Shaping a minibinder for a bacterial nucleotidyl transferase domain

The starting design is a 90-residue minibinder that lays two helices against its target, a bacterial polymerase nucleotidyl transferase domain-containing protein.

Target sequence: MDVRTVIDGMNRNLKLRFSDYRGVYFFGSRQRGDFQEDSDYDLVFVFDGKPDWRKEDQIRDIVYQHALEYDVIIDGKYYAQDEIEHYRTPFCEIVYKEGKFYGV

Starting design: NEKKEKIIELIRELELIHKELKAKQKEMSKLEREFDRLYEMLENAEGDPEKASKIPEKLINVADEMYDARMSFRSLFRKFVALKKELKAQ

The predicted pose of the binder on its target:
């Protein structure tokens, strides 16, 4: 399954539901091409502000539905845009520098 | 007949696993919030050495639960995909 097909569907649905959705970073072994056959897709979903737990649950449901549709396992995390761009954590720095961003 | 009964059984199994996947997803979300809460407490535990000394053990315990929940989710997800393929083959 082409990762772009999975991401395009999620991006469309998330943008329709959440006006502050900005896109997704794809990173990790599958993005680098050095993955194991059963590796997860590592994704960071980016919003204007960090989603609260109720919004995060709604996002997880959408991501879960798309994961089931495409028969892939998604390891998803949810961040505010400024957390990624300003390297709030070492993880955010890795995602920003090494990930590929698919915007809406 | 046997084929009809097989299809009904597969659909019932898929529905059960779907519910289990959603429940596990919510469990993982709760564990992530608990981990974040404990981590914040550790960063802010300057005036209470007794609390600060116990927080790392609690973080390890929650991380272990998160790992177990993730492994369980992966196992259920793979079973769900396999059953979908079996149903399509009917």
């Amino acid at each position: 399954m082409d990762v772009r097909t999975v991401i395009d569907g999620m991006n469309r649905n998330l943008k329709l539901r959440f006006s502050d959705y900005r896109g997704v970073y794809f990173f990790g072994s599958r993005q680098r091409g050095d993955f194991q056959e059963d590796s997860d897709y590592d994704l960071v979903f980016v919003f204007d502000g960090k989603p609260d737990w109720r919004k995060e649950d709604q996002i997880r449901d959408i991501v879960y539905q798309h994961a089931l549709e495409y028969d892939v396992i998604i390891d998803g995390k949810y961040y505010a845009q400024d957390e990624i761009e300003h390297y709030r954590t070492p993880f955010c720095e890795i995602v920003y520098k090494e990930g590929k961003f698919y915007g809406v | 007949n046997e084929k009809k009964e097989k299809i009904i059984e597969l659909i019932r199994e898929l529905e059960l696993i779907h519910k289990e996947l959603k429940a596990k997803q919510k469990e993982m979300s709760k564990l992530e919030r608990e981990f974040d809460r404990l981590y914040e407490m550790l960063e802010n535990a300057e005036g209470d050495p007794e609390k600060a000394s116990k927080i790392p053990e609690k973080l390890i315990n929650v991380a272990d639960e998160m790992y177990d929940a993730r492994m369980s989710f992966r196992s259920l997800f793979r079973k769900f995909v396999a059953l979908k393929k079996e149903l399509k083959a009917q």

On the binder's first helix, His18, Leu21, Lys22 and Gln25 gather around target Tyr64, while Arg33 rests on target Trp53. On the second, Phe77 covers a patch including target Leu68 and Ile73, and Arg74, Arg78 and Lys84 pair with target aspartates. All structures and binding outcomes here are predicted by computation, not measured. Each step makes replacements in the working design, the best binder so far.

Problem 1. What does asparagine in place of Asp36 do?

Solution. Predicted binding is essentially unchanged. Neither side chain at this first-helix position holds a steady contact, which may explain the indifference, although binder Ser29 loses its hydrogen bond to target Asp57. The starting design stays.

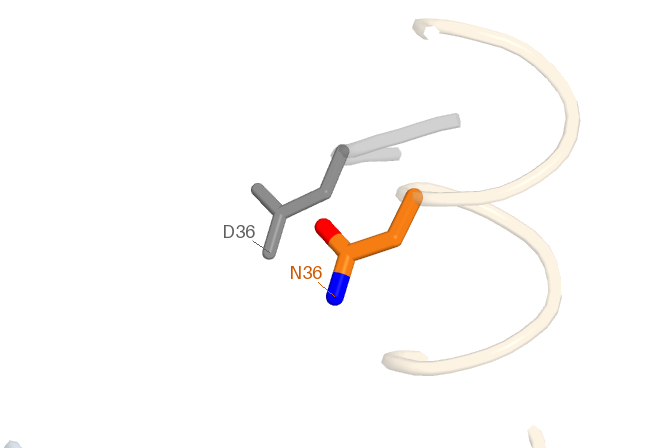
Asparagine in place of Asp36, with the old side chain gray and the new orange; target residues, blue in close-ups, are too distant to appear. In every panel, a dashed line is a polar contact in that particular model; the discussion ignores those that don't recur across predictions.

Problem 2. How do glutamate in place of Phe73 and tyrosine in place of Phe77 fare?

Solution. Predicted affinity decreases sharply, and both are dropped. The second-helix phenylalanines cover target Tyr64 and the Leu68 and Ile73 patch. Added polarity may suit that greasy surface poorly, but the variant cannot be placed reliably.

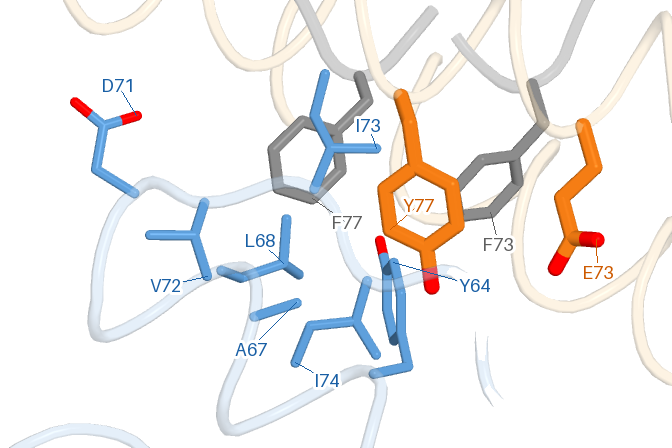
Glutamate in place of Phe73 and tyrosine in place of Phe77, with target Tyr64, Leu68 and Ile73.

Problem 3. What about glutamate in place of Arg74, asparagine in place of Val81 and arginine in place of Lys84?

Solution. Predicted binding is weaker, so the set is discarded. The new contacts are uncertain, but reversing the charge of Arg74 plausibly turns its salt bridge with target Asp40 into repulsion.

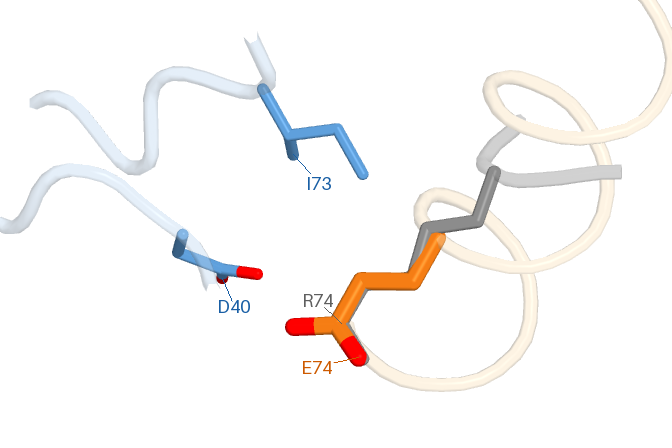
Glutamate in place of Arg74, with target Asp40 and Ile73.

Problem 4. What follows from lysine in place of Gln25 and glutamine in place of Arg33?

Solution. The pair is computed to be very unfavorable and is not kept. Gln25 hydrogen-bonds to the backbone of target Arg60, and Arg33 lies against target Trp53. Either contact could matter; the variant has no dependable pose.

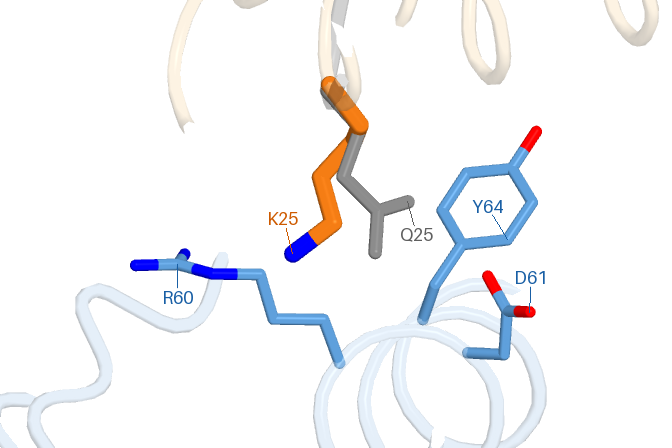
Lysine in place of Gln25, overlaid on the earlier pose, with target Arg60 and Tyr64.

Problem 5. How do isoleucine in place of Leu21 and lysine in place of Arg70 fare?

Solution. Predicted affinity increases greatly, giving a new working design. Ile21 still meets target Tyr64, while Lys70 on the second helix bridges target Asp40 and Asp75, where arginine has no steady partner. The binder shifts, bringing its Lys26 to target Asp57 and its Ser29 to target Trp53 and Glu56. The added charge pairs probably help, though neither replacement is tested alone.

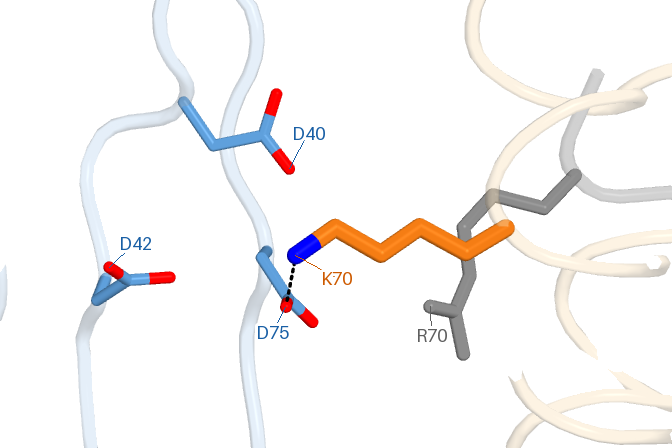
Lysine in place of Arg70, with target Asp40, Asp42 and Asp75.

Problem 6. What about aspartate in place of Ser29, arginine in place of Glu43 and methionine in place of Phe77?

Solution. Predicted binding is greatly reduced, and none is kept. Asp29 pairs with target Arg60 but trades serine's hydrogen bond to target Glu56 for likely repulsion. Met77 retains only Ile73 of the target's hydrophobic patch, and position 43 remains marginal.

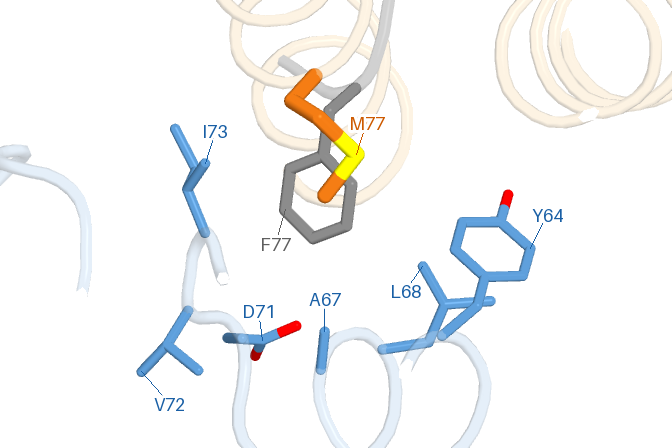
Methionine in place of Phe77, with target Tyr64, Leu68 and Ile73.

Problem 7. What happens with leucine in place of Glu32, glycine in place of Asp36 and valine in place of Phe73?

Solution. Predicted binding is far weaker. In the working design, which stays, Glu32 pairs with target Lys77 and Asp36 now hydrogen-bonds to target Tyr79. Leucine and glycine lack those polar groups, a possible cause, though the variant's placement is unresolved.

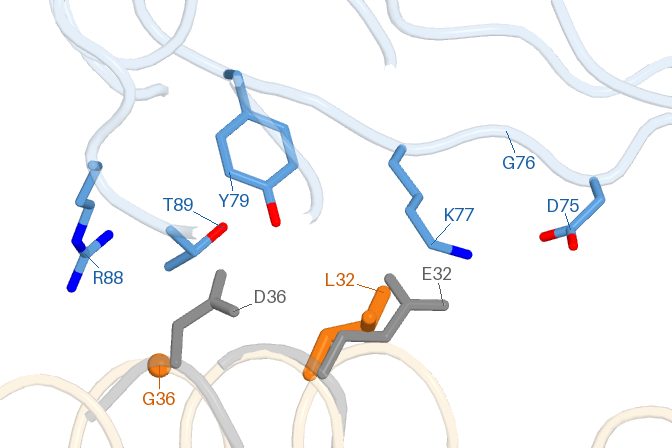
Leucine in place of Glu32 and glycine in place of Asp36, overlaid on the earlier pose, with target Lys77 and Tyr79.

Problem 8. What does methionine in place of Phe77 do alone?

Solution. Predicted affinity holds about level, and Phe77 stays. Methionine again touches only target Ile73, perhaps offset by gains such as binder Lys70 reaching target Asp42. The loss in step 6 therefore seems to involve the other replacements.

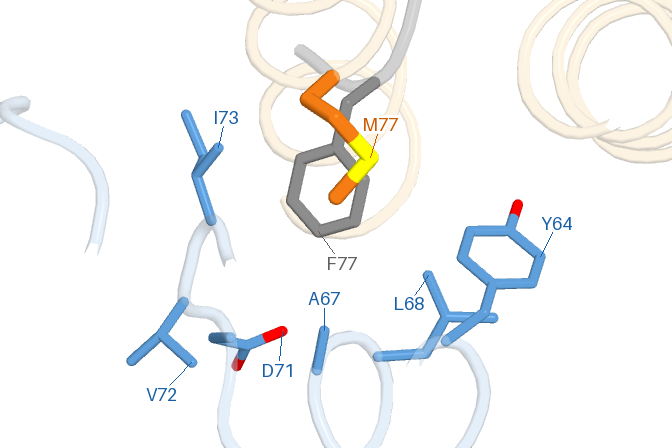
Methionine in place of Phe77, with target Ala67, Leu68 and Ile73.

Problem 9. How does tryptophan in place of Gln25 fare?

Solution. Predicted binding is roughly unchanged, so it is not adopted. The large ring lies against target Arg60 and Tyr64, which glutamine only grazes. However, the binder moves, and its Lys22 and Lys26 lose their salt bridges, apparently cancelling the gains.

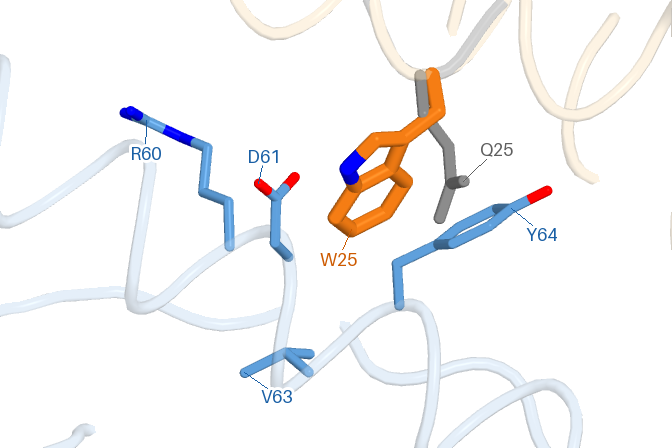
Tryptophan in place of Gln25, the old binder overlaid on the new pose, with target Arg60 and Tyr64.

Problem 10. What follows from tyrosine in place of Arg33 and aspartate in place of Arg37?

Solution. This first-helix pair is predicted to weaken binding and is dropped. Asp37 gains a salt bridge to target Arg88, but Tyr33 only hydrogen-bonds to target Glu56, arginine's charge partner, and binder Lys26 loses target Asp57. This acidic stretch seems to prefer positive partners.

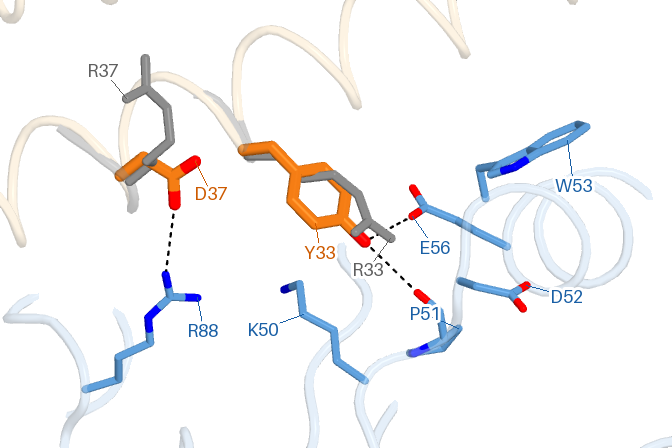
Tyrosine in place of Arg33 and aspartate in place of Arg37, with target Trp53, Glu56 and Arg88.

Problem 11. What about alanine in place of Ser29, tyrosine in place of Arg37 and methionine in place of Arg78?

Solution. Predicted affinity decreases, and the working design stands. Alanine lacks the hydroxyl that bonds to target Glu56, Tyr37 finds no lasting partner, and Met78 exchanges a salt bridge with target Asp38 for contact with target Ile73. The polar losses may outweigh the new packing.

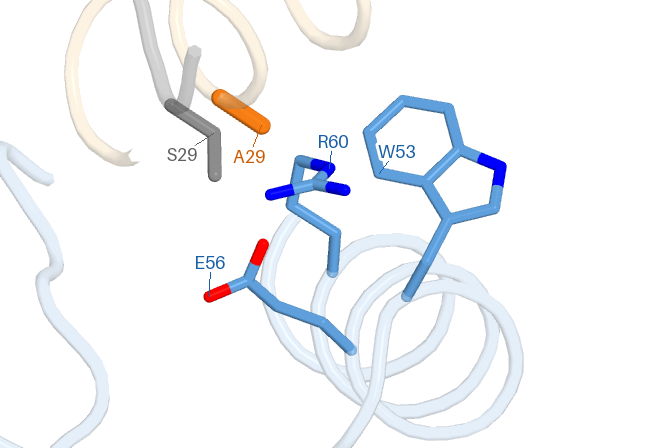
Alanine in place of Ser29, with target Trp53, Glu56 and Arg60.

Problem 12. How do aspartate in place of Ser29 and histidine in place of Tyr39 fare?

Solution. Predicted binding is much weaker, and both are discarded. No trustworthy pose emerges. Aspartate may again repel target Glu56, and histidine may cover target Thr89 and Pro90 less well than tyrosine.

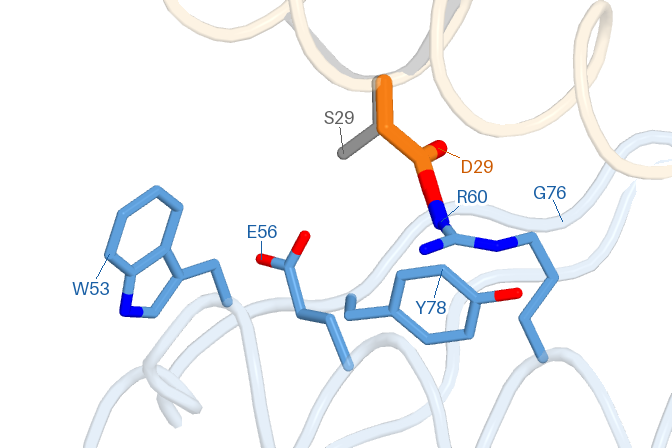
Aspartate in place of Ser29, with target Trp53, Glu56 and Arg60.

Problem 13. What happens with arginine in place of Lys22, glutamate in place of Lys30 and asparagine in place of Arg78?

Solution. The set is computed to be unfavorable and is left behind. Arg22 keeps target Asp61 and adds target Asp57, but approaches the target's positive Arg60. Glu30 still touches target Trp53, while Asn78 gives up target Asp38. These mixed changes offer no clear cause.

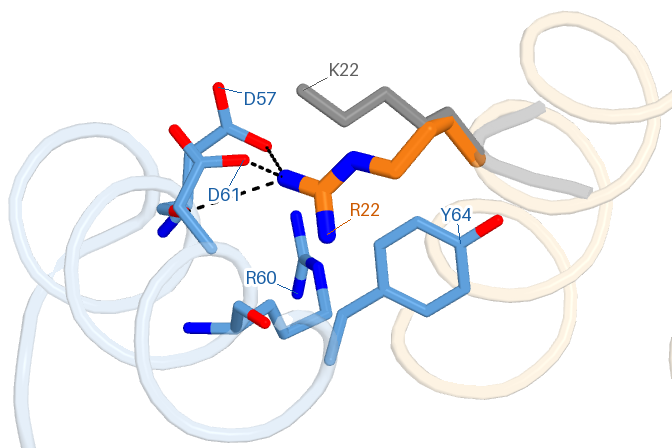
Arginine in place of Lys22, with target Asp57, Arg60 and Asp61.

Problem 14. What about tyrosine in place of Ile21, histidine in place of Arg74 and asparagine in place of Arg78?

Solution. Predicted binding is reduced, so nothing carries forward. Tyr21 keeps contact with target Tyr64, but the arginines' salt bridges to target Asp38 and Asp40 vanish, and binder Phe77 loses much of its packing. Either loss could contribute.

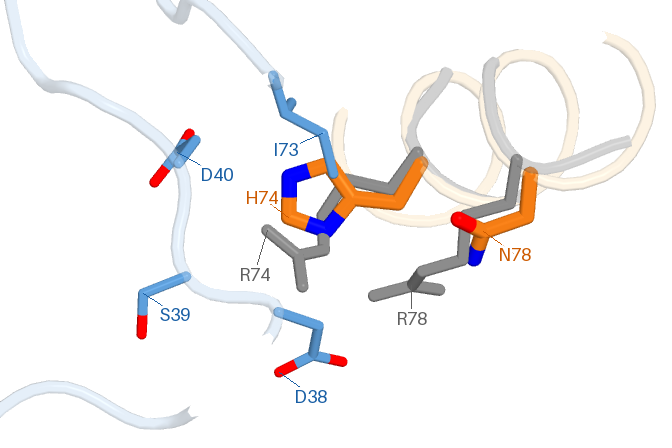
Histidine in place of Arg74 and asparagine in place of Arg78, with target Asp38, Asp40 and Ile73.

Problem 15. What follows from tyrosine in place of His18, tyrosine in place of Lys26 and glutamine in place of Ser29?

Solution. Predicted affinity decreases steeply, and the set is dropped. Tyr18 and Gln29 keep their predecessors' partners, while Tyr26 leans on target Trp53 instead of pairing with target Asp57. That bridge also disappears in step 9 without net cost, so the contacts hardly explain so large a fall.

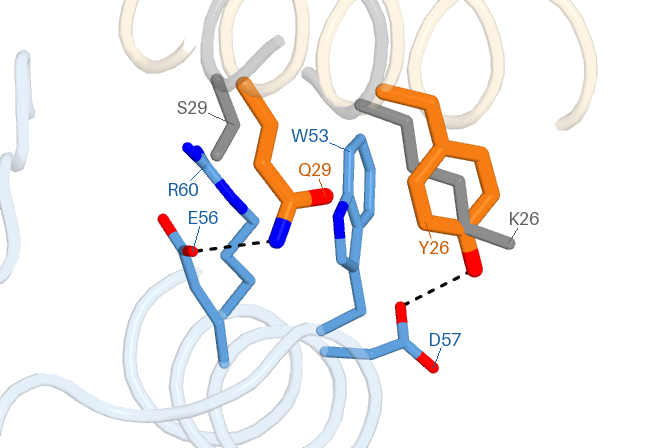
Tyrosine in place of Lys26 and glutamine in place of Ser29, with target Trp53, Glu56 and Asp57.

Problem 16. How do glycine in place of Glu32, methionine in place of Arg37 and isoleucine in place of Val81 fare?

Solution. They are predicted to weaken binding greatly and are not kept. The pose is uncertain, but glycine removes the salt bridge to target Lys77 and may loosen the helix. Arg37 and Val81 have little contact to lose.

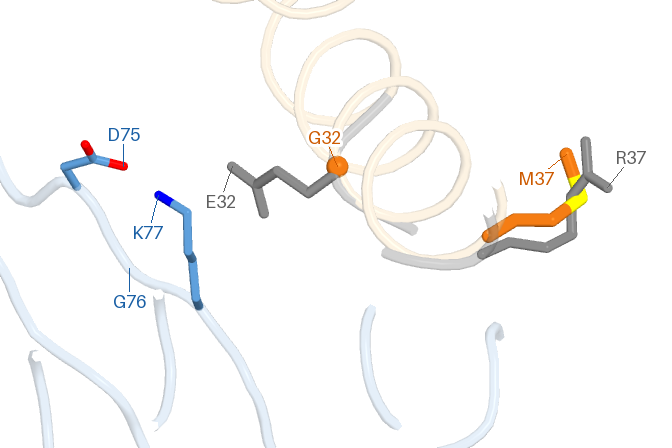
Glycine in place of Glu32 and methionine in place of Arg37, with target Asp75 and Lys77.

Problem 17. What does phenylalanine in place of Val81 do?

Solution. Predicted binding is improved, and Phe81 joins the working design. Valine merely brushes target Asp71, whereas the ring reaches from the second helix across target Asp71, Val72 and Ile73. Broader packing probably explains the gain, despite binder Arg74 losing target Asp38 and Ile73.

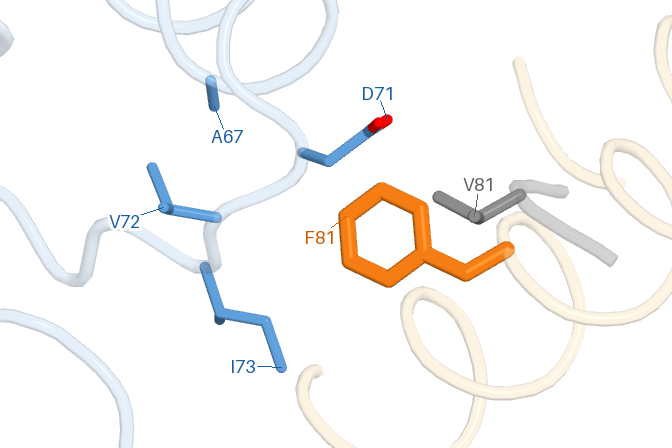
Phenylalanine in place of Val81, with target Asp71, Val72 and Ile73.

Problem 18. What about tryptophan in place of Tyr39, aspartate in place of Glu40 and arginine in place of Glu43?

Solution. Predicted binding is stronger, and all three carry forward. Late in the first helix, Trp39 still covers target Thr89 and Pro90, and binder Asp40 preserves the salt bridge to target Arg88. Trp39 and Arg43 add hydrogen bonds to that arginine's backbone, plausibly securing the target loop.

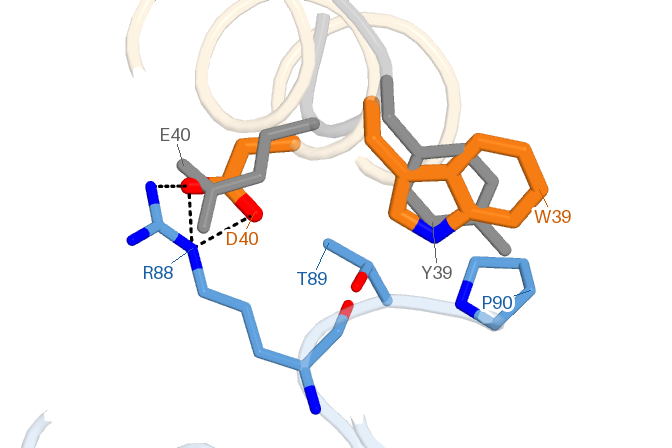
Tryptophan in place of Tyr39 and aspartate in place of Glu40, with target Arg88, Thr89 and Pro90.

Problem 19. What happens with glycine in place of Gln25, arginine in place of Phe73 and asparagine in place of Arg78?

Solution. The set is computed to be favorable and is kept. Arg73 exchanges packing against target Ile73 and Ile74 for a hydrogen bond to target Tyr64 and a salt bridge to target Asp75. Position 25 stays peripheral, and Asn78 loses the bridge to target Asp38. Arginine's new bonds may outweigh that loss, but its effect is not isolated.

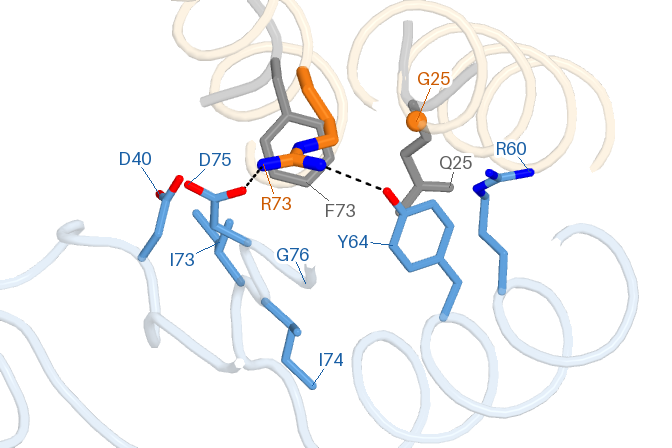
Arginine in place of Phe73 and glycine in place of Gln25, with target Arg60, Tyr64 and Asp75.

Step 19 gives the best design overall, with far stronger predicted binding than the start: NEKKEKIIELIRELELIHKEIKAKGKEMSKLEREFDRLWDMLRNAEGDPEKASKIPEKLINVADEMYDAKMSRRSLFNKFFALKKELKAQ

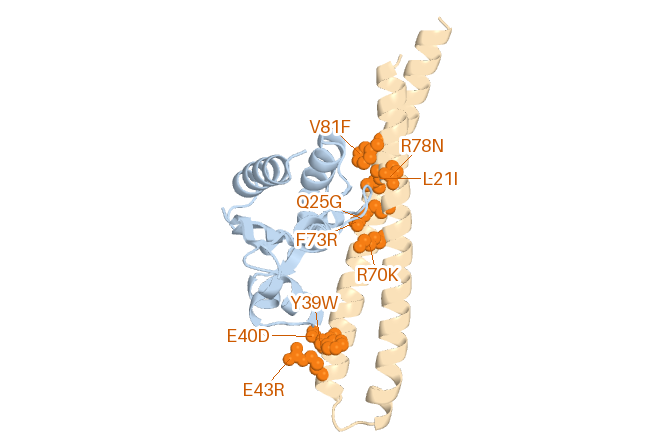
The final complex, target pale blue and binder pale orange, with side chains that differ from the start as orange spheres.

The predictions favor positive side chains facing this target's many acids: binder Lys22, Lys26 and Arg33 toward target Asp61, Asp57 and Glu56, and binder Lys70, Arg73, Arg74 and Lys84 toward target Asp75, Asp40 and Asp71. They also favor hydrophobic cover from target Tyr64 to Ile73, supplied by binder Ile21, Phe77, Phe80 and Phe81. The ring at 81 is the only gain shown by a lone replacement, while 77 tolerates methionine.

Along the binder's first helix, the favored pattern is a small hydroxyl at 29, acids at 32, 36 and 40 for target Lys77, Tyr79 and Arg88, and a large aromatic at 39 with a hydrogen-bond donor at 43 for the target's Arg88 loop. Judging from combined replacements, the predictions discourage replacing binder Ser29 or Glu32, putting an acid at 73, or removing the positive charge at 26, 33 or 74.